# Nanobody mutations against a halobacterial output domain

The starting design is a nanobody (VHH) modelled against a halobacterial output domain-containing protein, possibly just one domain of it.

Target: MTRTDLLTEVVKAVAAADGVEPSAVEPLHEYIDPEVLYRLDGVENDTEWRFTFRYGTHYVTISHDSRVVVDGDFHRSERSA

Starting nanobody: EVQLAESGGGLVEPGGSLRLSCAASGRIFRINSMGWGRQAPGKQRELVATISSGGSTNYVDSVKGRFTISRDNAKNTVYLQMNSLKPEDTAVYYCNALSLLYSGDVVYSWGQGTQVTVSS

Predicted starting complex, target first:
Amino acid sequence: MTRTDLLTEVVKAVAAADGVEPSAVEPLHEYIDPEVLYRLDGVENDTEWRFTFRYGTHYVTISHDSRVVVDGDFHRSERSA
Amino acid sequence: EVQLAESGGGLVEPGGSLRLSCAASGRIFRINSMGWGRQAPGKQRELVATISSGGSTNYVDSVKGRFTISRDNAKNTVYLQMNSLKPEDTAVYYCNALSLLYSGDVVYSWGQGTQVTVSS
């Protein structure tokens, strides 16, 4: 998954959890430096991992297989992983 | 938990050099990425240099050609060689890591910071 795709998937997942359009979701950079998400691409090559951060009122977990989970609810990327 | 310990900060004249070091410790399975950020007065803390476990580096434009990041994987230590220092480089410099724990969790950690002051 590319860096742009990961940011987009996170915003879409939070929007889905709130029942709003992605444009109505609070800016990601207020909660996490987007550069951190880019650096996660470098981690995913050789181990199982997960990374959890707070986004607004939600907890978002990103895992090595490109799954995005919001508050325990699974969201799949637009590309199957 | 992950602890990051910085050293090497100080006061230096413009054009001078400093070398920052940071050692990571804790119950870490692997440190996948290390870096340095800085926070100048009145600004948000921002990454300035990163290095992956494989040695790939990234720098912000304002430090390219002047700063060099390197790491010693055996010592879980990252270095920042800072040359041709300018007053604009004055900031608290923070060590940073993305660490994979034995639990499978990735932790994004910052150190306590070391002051770098460049003044004429």
């Amino acid at each position: 998954m590319t860096r742009t795709d990961l940011l987009t998937e996170v915003v879409k997942a939070v929007a889905a959890a709130d029942g709003v359009e992605p444009s109505a979701v609070e800016p990601l950079h207020e909660y996490i430096d987007p550069e951190v998400l880019y650096r996660l691409d470098g981690v995913e090559n050789d181990t199982e991992w997960r990374f959890t951060f707070r986004y607004g009122t939600h907890y978002v977990t990103i895992s090595h297989d490109s799954r995005v989970v919001v508050d325990g609810d699974f969201h799949r990327s637009e590309r199957s992983a | 938990e992950v602890q990051l310990a910085e050293s090497g900060g100080g006061l230096v004249e413009p054009g001078g050099s400093l070398r920052l070091s940071c050692a990571a410790s804790g119950r870490i399975f692997r440190i996948n990425s290390m870096g340095w950020g800085r926070q100048a007065p009145g600004k948000q803390r921002e990454l300035v240099a990163t290095i992956s476990s494989g040695g790939s580096t990234n720098y912000v434009d304002s430090v390219k050609g002047r700063f060099t990041i390197s790491r010693d994987n055996a010592k879980n230590t990252v270095y920042l060689q800072m040359n041709s220092l300018k007053p604009e480089d004055t900031a608290v410099y923070y060590c940073n890591a993305l660490s994979l724990l034995y639990s499978g969790d990735v932790v994004y950690s910052w150190g306590q910071g070391t002051q770098v002051t460049v003044s004429s």

Numbering is sequential along each chain, not by an antibody scheme. All structures and effects on binding here come from computation rather than experiment.

The nanobody's CDR3 lies along a target strand, with Gly104 and Val106 pairing backbone to backbone with the target's Arg50 and Asp105 forming a salt bridge to it. On a target helix, Arg39 hydrogen-bonds to the binder's Ser33 and Asn96 and packs against its Leu98. Each trial mutates the incumbent, the best nanobody so far.

## Trial 1: F29S/G104R/Y108D

Phe29 in CDR1 grazes the target's Thr47. In CDR3, Gly104 pairs with the target's Arg50, and Tyr108 rests on its Val36 and Phe51. The combination is predicted to boost binding and becomes the incumbent.

Arg104 keeps the backbone pairing, packs on the target's Glu48 and hydrogen-bonds to that residue's backbone. Asp108 retains the tyrosine's partners, while Ser29 has no lasting contact. A fuller hold on the strand may explain the gain, but no mutation is isolated.

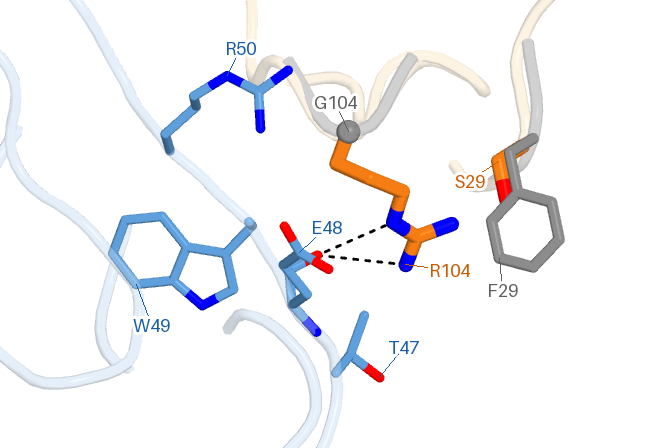
G104R and F29S near the target's Thr47 to Arg50, with old side chains gray, new ones orange and target residues blue. In every panel, a dashed line is a polar contact in that particular model; the text follows the consensus of the predictions, so the two can differ.

## Trial 2: L98F/L100G/R104V

In CDR3, Leu98 packs on the target's Arg39, Leu100 on its Trp49 and Arg104 on its Glu48. The variant ranks far worse and is dropped.

No reliable binding arrangement emerges. Phenylalanine may crowd the helix and glycine removes a hydrophobic side chain, but the causes cannot be separated.

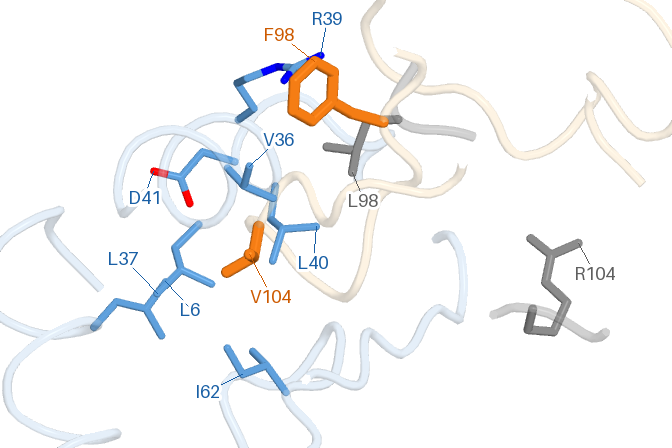
R104V and L98F, overlaid on the incumbent's pose, with target residues including Val36, Arg39 and Leu40.

## Trial 3: N96D/S103D

These CDR3 residues hydrogen-bond to target arginines, Asn96 to Arg39 and Ser103, through its backbone, to Arg50. The two aspartates are predicted to be very harmful and are not kept.

The complex cannot be placed with confidence. Although the charges look complementary, burying a carboxylate may cost more than pairing it repays.

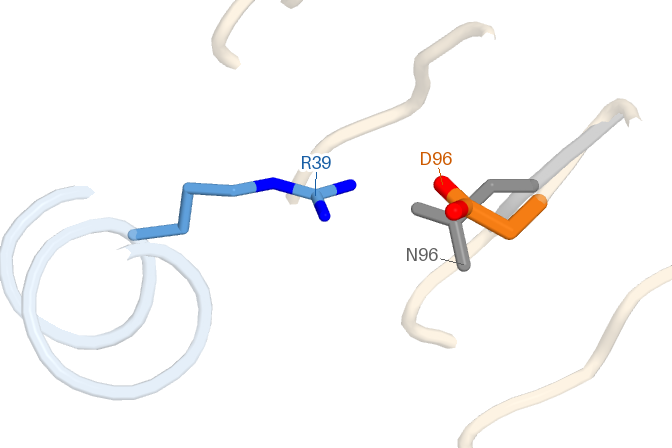
N96D, overlaid on the incumbent's pose, with the target's Arg39.

## Trial 4: N32L

Asn32 in CDR1 sits against Val43 in a target loop. Leucine is expected to help, and this variant takes over as incumbent.

Leu32 touches the same valine, probably a better match for a nonpolar side chain than for an amide. The binder's Arg30 also gains a hydrogen bond to the target's Thr47, and its Leu98 reaches the target's Leu40.

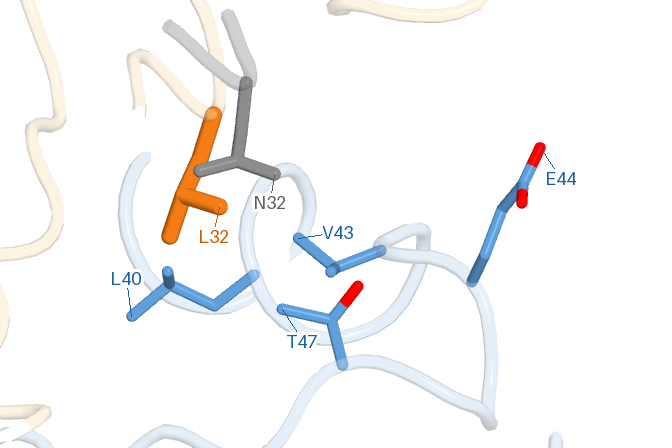
N32L with the target's Leu40, Val43, Glu44 and Thr47.

## Trial 5: G35F/D108L

Gly35 in CDR1 only brushes the target's Arg39, as Asp108 in CDR3 now does its Val36. The pair is predicted to be harmless but no improvement, so the incumbent stays.

Phe35 and Leu108 pack against those respective residues, while the binder's Thr50 loses contact with Arg39. The gains and the loss may cancel.

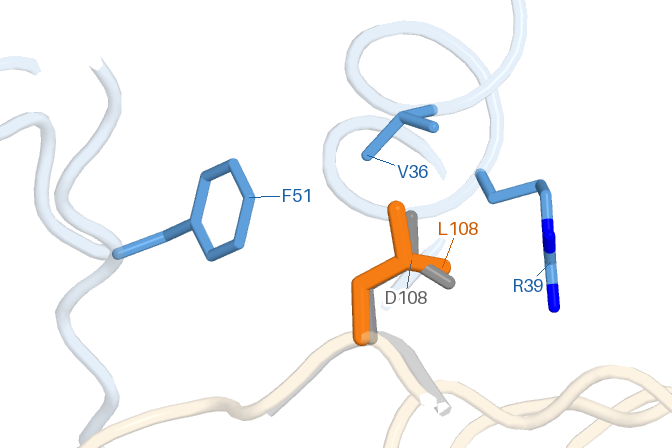
D108L with the target's Val36, Arg39 and Phe51.

## Trial 6: D105W

Asp105 in CDR3 packs and forms a salt bridge with the target's Arg50. Tryptophan is predicted to diminish binding and is set aside.

The ring still lies on Arg50, but the salt bridge goes, as does the binder's Ser103 backbone hydrogen bond. A small polar partner seems to suit this arginine better.

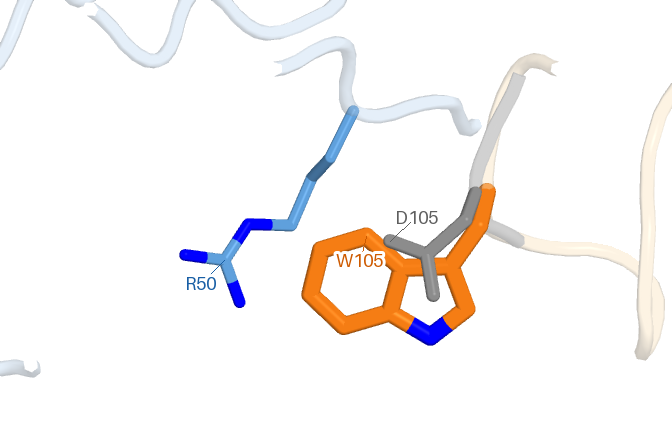
D105W with the target's Arg50.

## Trial 7: R30K/R104I

Arg30 in CDR1 hydrogen-bonds to the target's Thr47, and Arg104 lies on its Glu48. The variant ranks about level with the incumbent, which remains.

Lys30 keeps the hydrogen bond and adds a salt bridge to the target's Glu44. Ile104 preserves the backbone pairing and packs on the target's Glu48, Trp49 and Arg50, but the binder's Leu100 and Ser103 lose contacts. Position 104 apparently need not be charged.

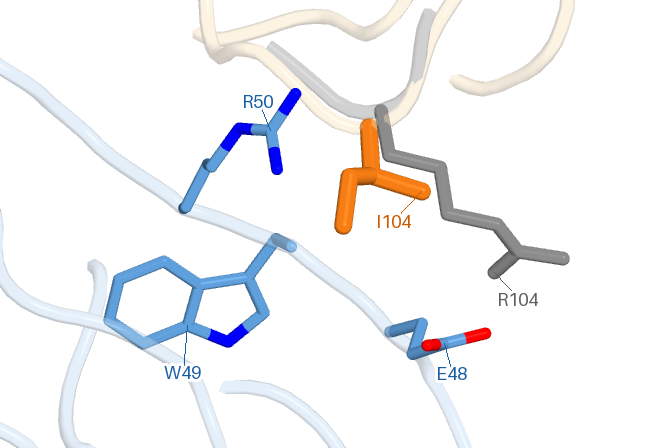
R104I with the target's Glu48, Trp49 and Arg50.

## Trial 8: T50Q

The binder's Thr50, in CDR2, packs on the target's Arg39. Glutamine is expected to hurt and is not adopted.

Gln50 still touches Arg39, which gains a salt bridge to the binder's Asp108, but Leu98 slips off the target's Val36. The longer side chain may disturb packing along the helix.

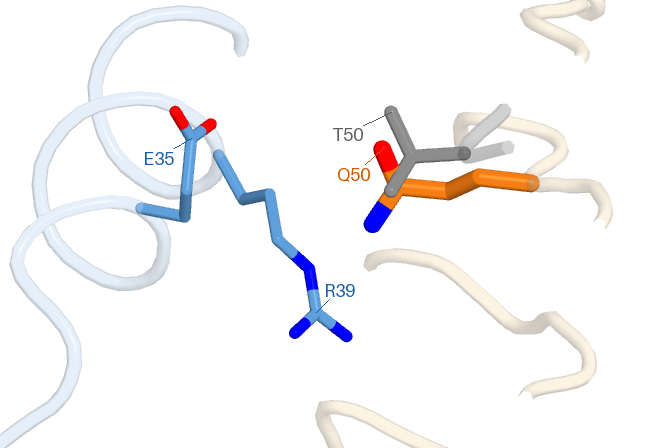
T50Q with the target's Glu35 and Arg39.

## Trial 9: T50E/R104T

The binder's Thr50 rests on the target's Arg39, while Arg104 contacts its Glu48 and Arg50. This pair ranks worse and is discarded.

Glu50 makes a salt bridge with Arg39, and Thr104 keeps the strand pairing and adds a hydrogen bond to Arg50. The binder's Leu100 and Ser103 lose contacts, but they also did in trial 7, so length at position 50 may again be the problem.

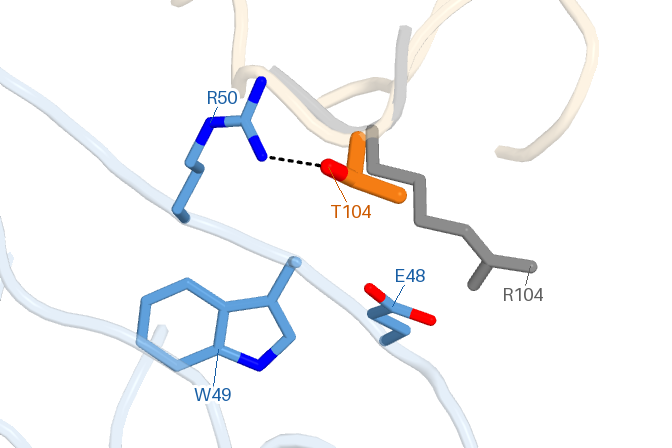
R104T with the target's Glu48, Trp49 and Arg50.

## Trial 10: L32N/N58K

Leu32 packs on the target's Val43, and Asn58 in CDR2 skims its Arg3. Together the mutations are predicted to be harmful, leaving the incumbent in place.

Lys58 forms a salt bridge with the target's Glu35, and Asn32 still meets Val43. Undoing trial 4 probably costs more than the new charge pair supplies.

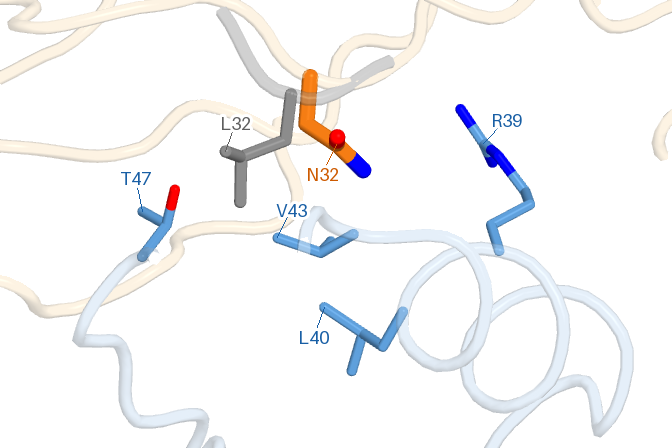
L32N with the target's Arg39, Leu40, Val43 and Thr47.

## Trial 11: L98E/D105E

Leu98 nestles among the target's Val36, Arg39 and Leu40, and Asp105 pairs with its Arg50. The glutamates are predicted to diminish binding sharply, and neither is kept.

The model settles on no dependable complex. A charge in the leucine's largely hydrophobic seat is the likelier cause, though neither mutation is tested alone.

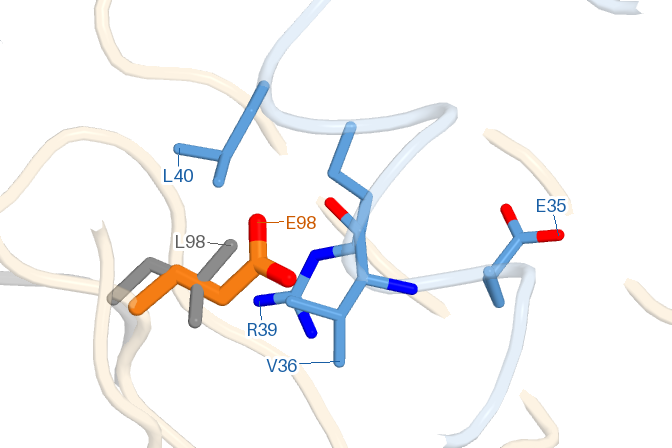
L98E, overlaid on the incumbent's pose, with the target's Glu35, Val36, Arg39 and Leu40.

## Trial 12: L100E

Leu100 in CDR3 lies against the target's Trp49. Glutamate ranks far worse, so leucine stays.

The binder's placement becomes uncertain. A carboxylate is presumably a poor cover for the aromatic ring, and the target's nearby Glu48 may repel it.

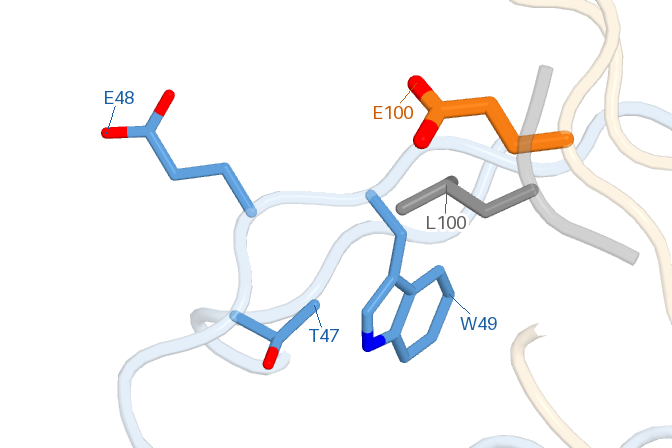
L100E with the target's Thr47, Glu48 and Trp49.

## Trial 13: L32I

Leu32 in CDR1 contacts the target's Val43. Its isomer is expected to hurt badly and is rejected.

No trustworthy pose results. Shape seems to matter here, since isoleucine branches closer to the backbone than either leucine or asparagine and may not fit.

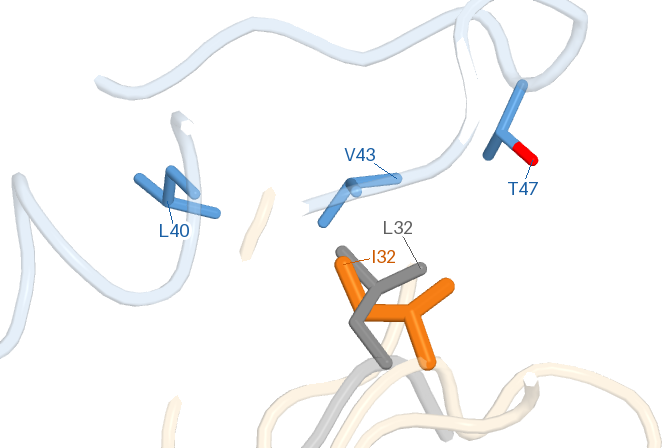
L32I with the target's Leu40, Val43 and Thr47.

## Trial 14: S33N/D105N

Ser33 in CDR1 hydrogen-bonds to the target's Arg39, and Asp105 holds the salt bridge to its Arg50. The two asparagines are predicted to be helpful and form the new incumbent.

Asn33 keeps the hydrogen bond and adds packing on Arg39, while Asn105 hydrogen-bonds to Arg50. Either could account for the gain, but the salt bridge appears dispensable when a polar contact replaces it.

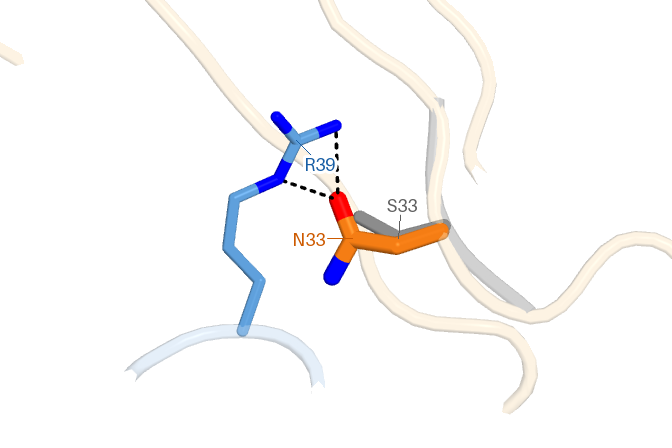
S33N with the target's Arg39.

## Trial 15: S53N/S103N

Ser53 in CDR2 lightly touches the target's Glu44, and the Ser103 backbone bonds to its Arg50. Predicted binding is essentially unchanged, and the incumbent stands.

Asn53 makes no stable contact. Asn103 keeps the backbone bond, which probably depends little on the side chain.

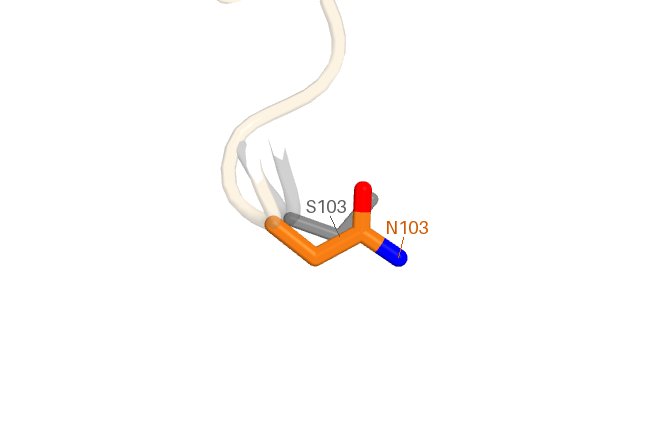
S103N, with no target residue near enough to draw.

## Trial 16: R30L/N96A/R104A

Arg30 now engages the target's Glu44 and Thr47, Asn96 its Arg39, and Arg104 its Glu48 and Arg50. The variant ranks much worse and goes no further.

It has no convincing docked arrangement. Removing polar side chains at three separate sites may be too much, though their shares are unknown.

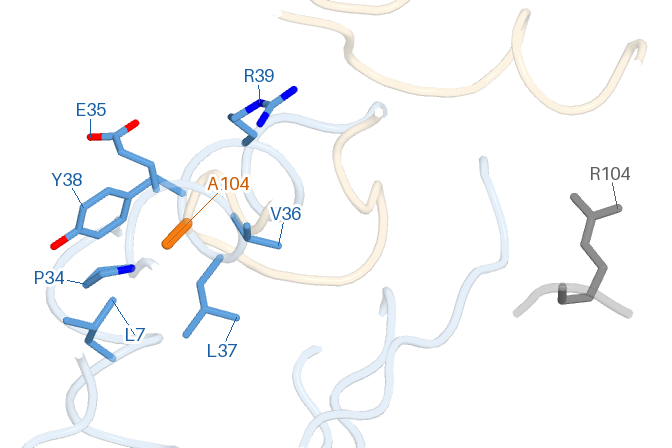
R104A, overlaid on the incumbent's pose, with target residues including Pro34 to Arg39.

## Trial 17: R104G/V106I

Both CDR3 residues pair with the backbone of the target's Arg50. Arg104 also touches its Glu48, and Val106 packs among its Leu40, Trp49 and Phe51. The mutations are predicted to be strongly harmful and are dropped.

The pose is no longer well defined. Because the starting design docks with Gly104, overfilling the valine's site is a plausible but unproven cause.

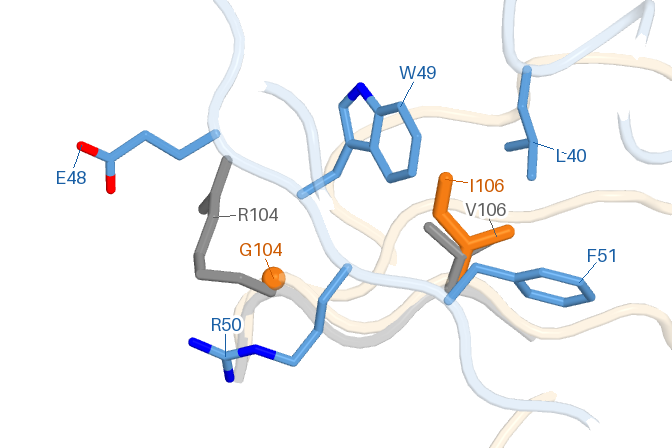
V106I and R104G with the target's Leu40 and Glu48 to Phe51.

## Trial 18: M34Q/S103D

Met34 in CDR1 has marginal contact with the target's Arg39, and Ser103 bonds to its Arg50 through the backbone. The pair is predicted to be harmless, without displacing the incumbent.

Gln34 remains marginal and Asp103 keeps the bond. Tolerance of S103D here points to N96D as the likelier problem in trial 3, although the backgrounds differ.

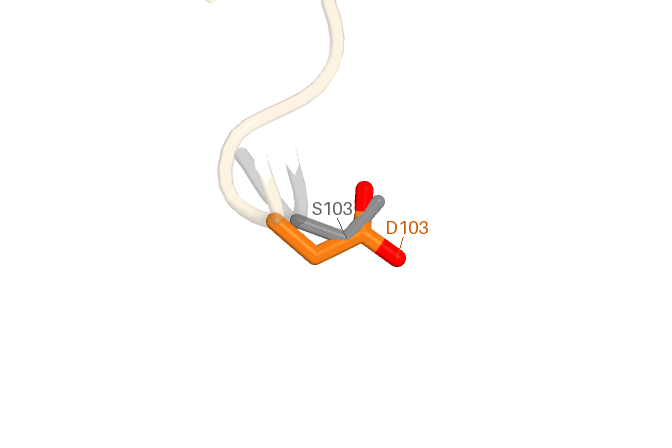
S103D, with no target residue within drawing range.

## The final design and what the target wants

The best design comes from trial 14 and carries F29S/N32L/S33N/G104R/D105N/Y108D. It ranks far better than the start, with a confidently predicted interface.

Final nanobody: EVQLAESGGGLVEPGGSLRLSCAASGRISRILNMGWGRQAPGKQRELVATISSGGSTNYVDSVKGRFTISRDNAKNTVYLQMNSLKPEDTAVYYCNALSLLYSRNVVDSWGQGTQVTVSS

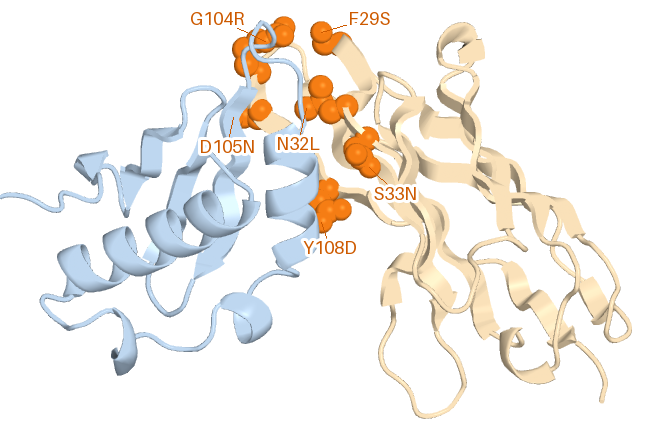
The final complex, with the target pale blue, the binder pale orange and side chains that differ from the start as orange spheres.

The predictions favor a CDR3 that pairs with the target's Arg50 backbone through positions 104 and 106, supported by closely fitted hydrophobic side chains. The binder's Leu98 covers the target's Val36 and Leu40, Leu100 covers Trp49, Val106 sits among Leu40, Trp49 and Phe51, and Leu32 meets Val43.

For the target's arginines, they favor compact, neutral polar partners: Asn33, Thr50 and Asn96 at Arg39, and Asn105 at Arg50. A basic residue at binder position 30 suits the target's Glu44 and Thr47, while position 103 and, to a degree, 104 accept varied side chains.

The predictions argue against glutamate at binder position 100, isoleucine at 32, tryptophan at 105 and longer side chains at 50. Acids at 96 or 98 and extra bulk at 98 or 106 are also suspect, though tested only in combinations. An added salt bridge is not enough to make a design rank better.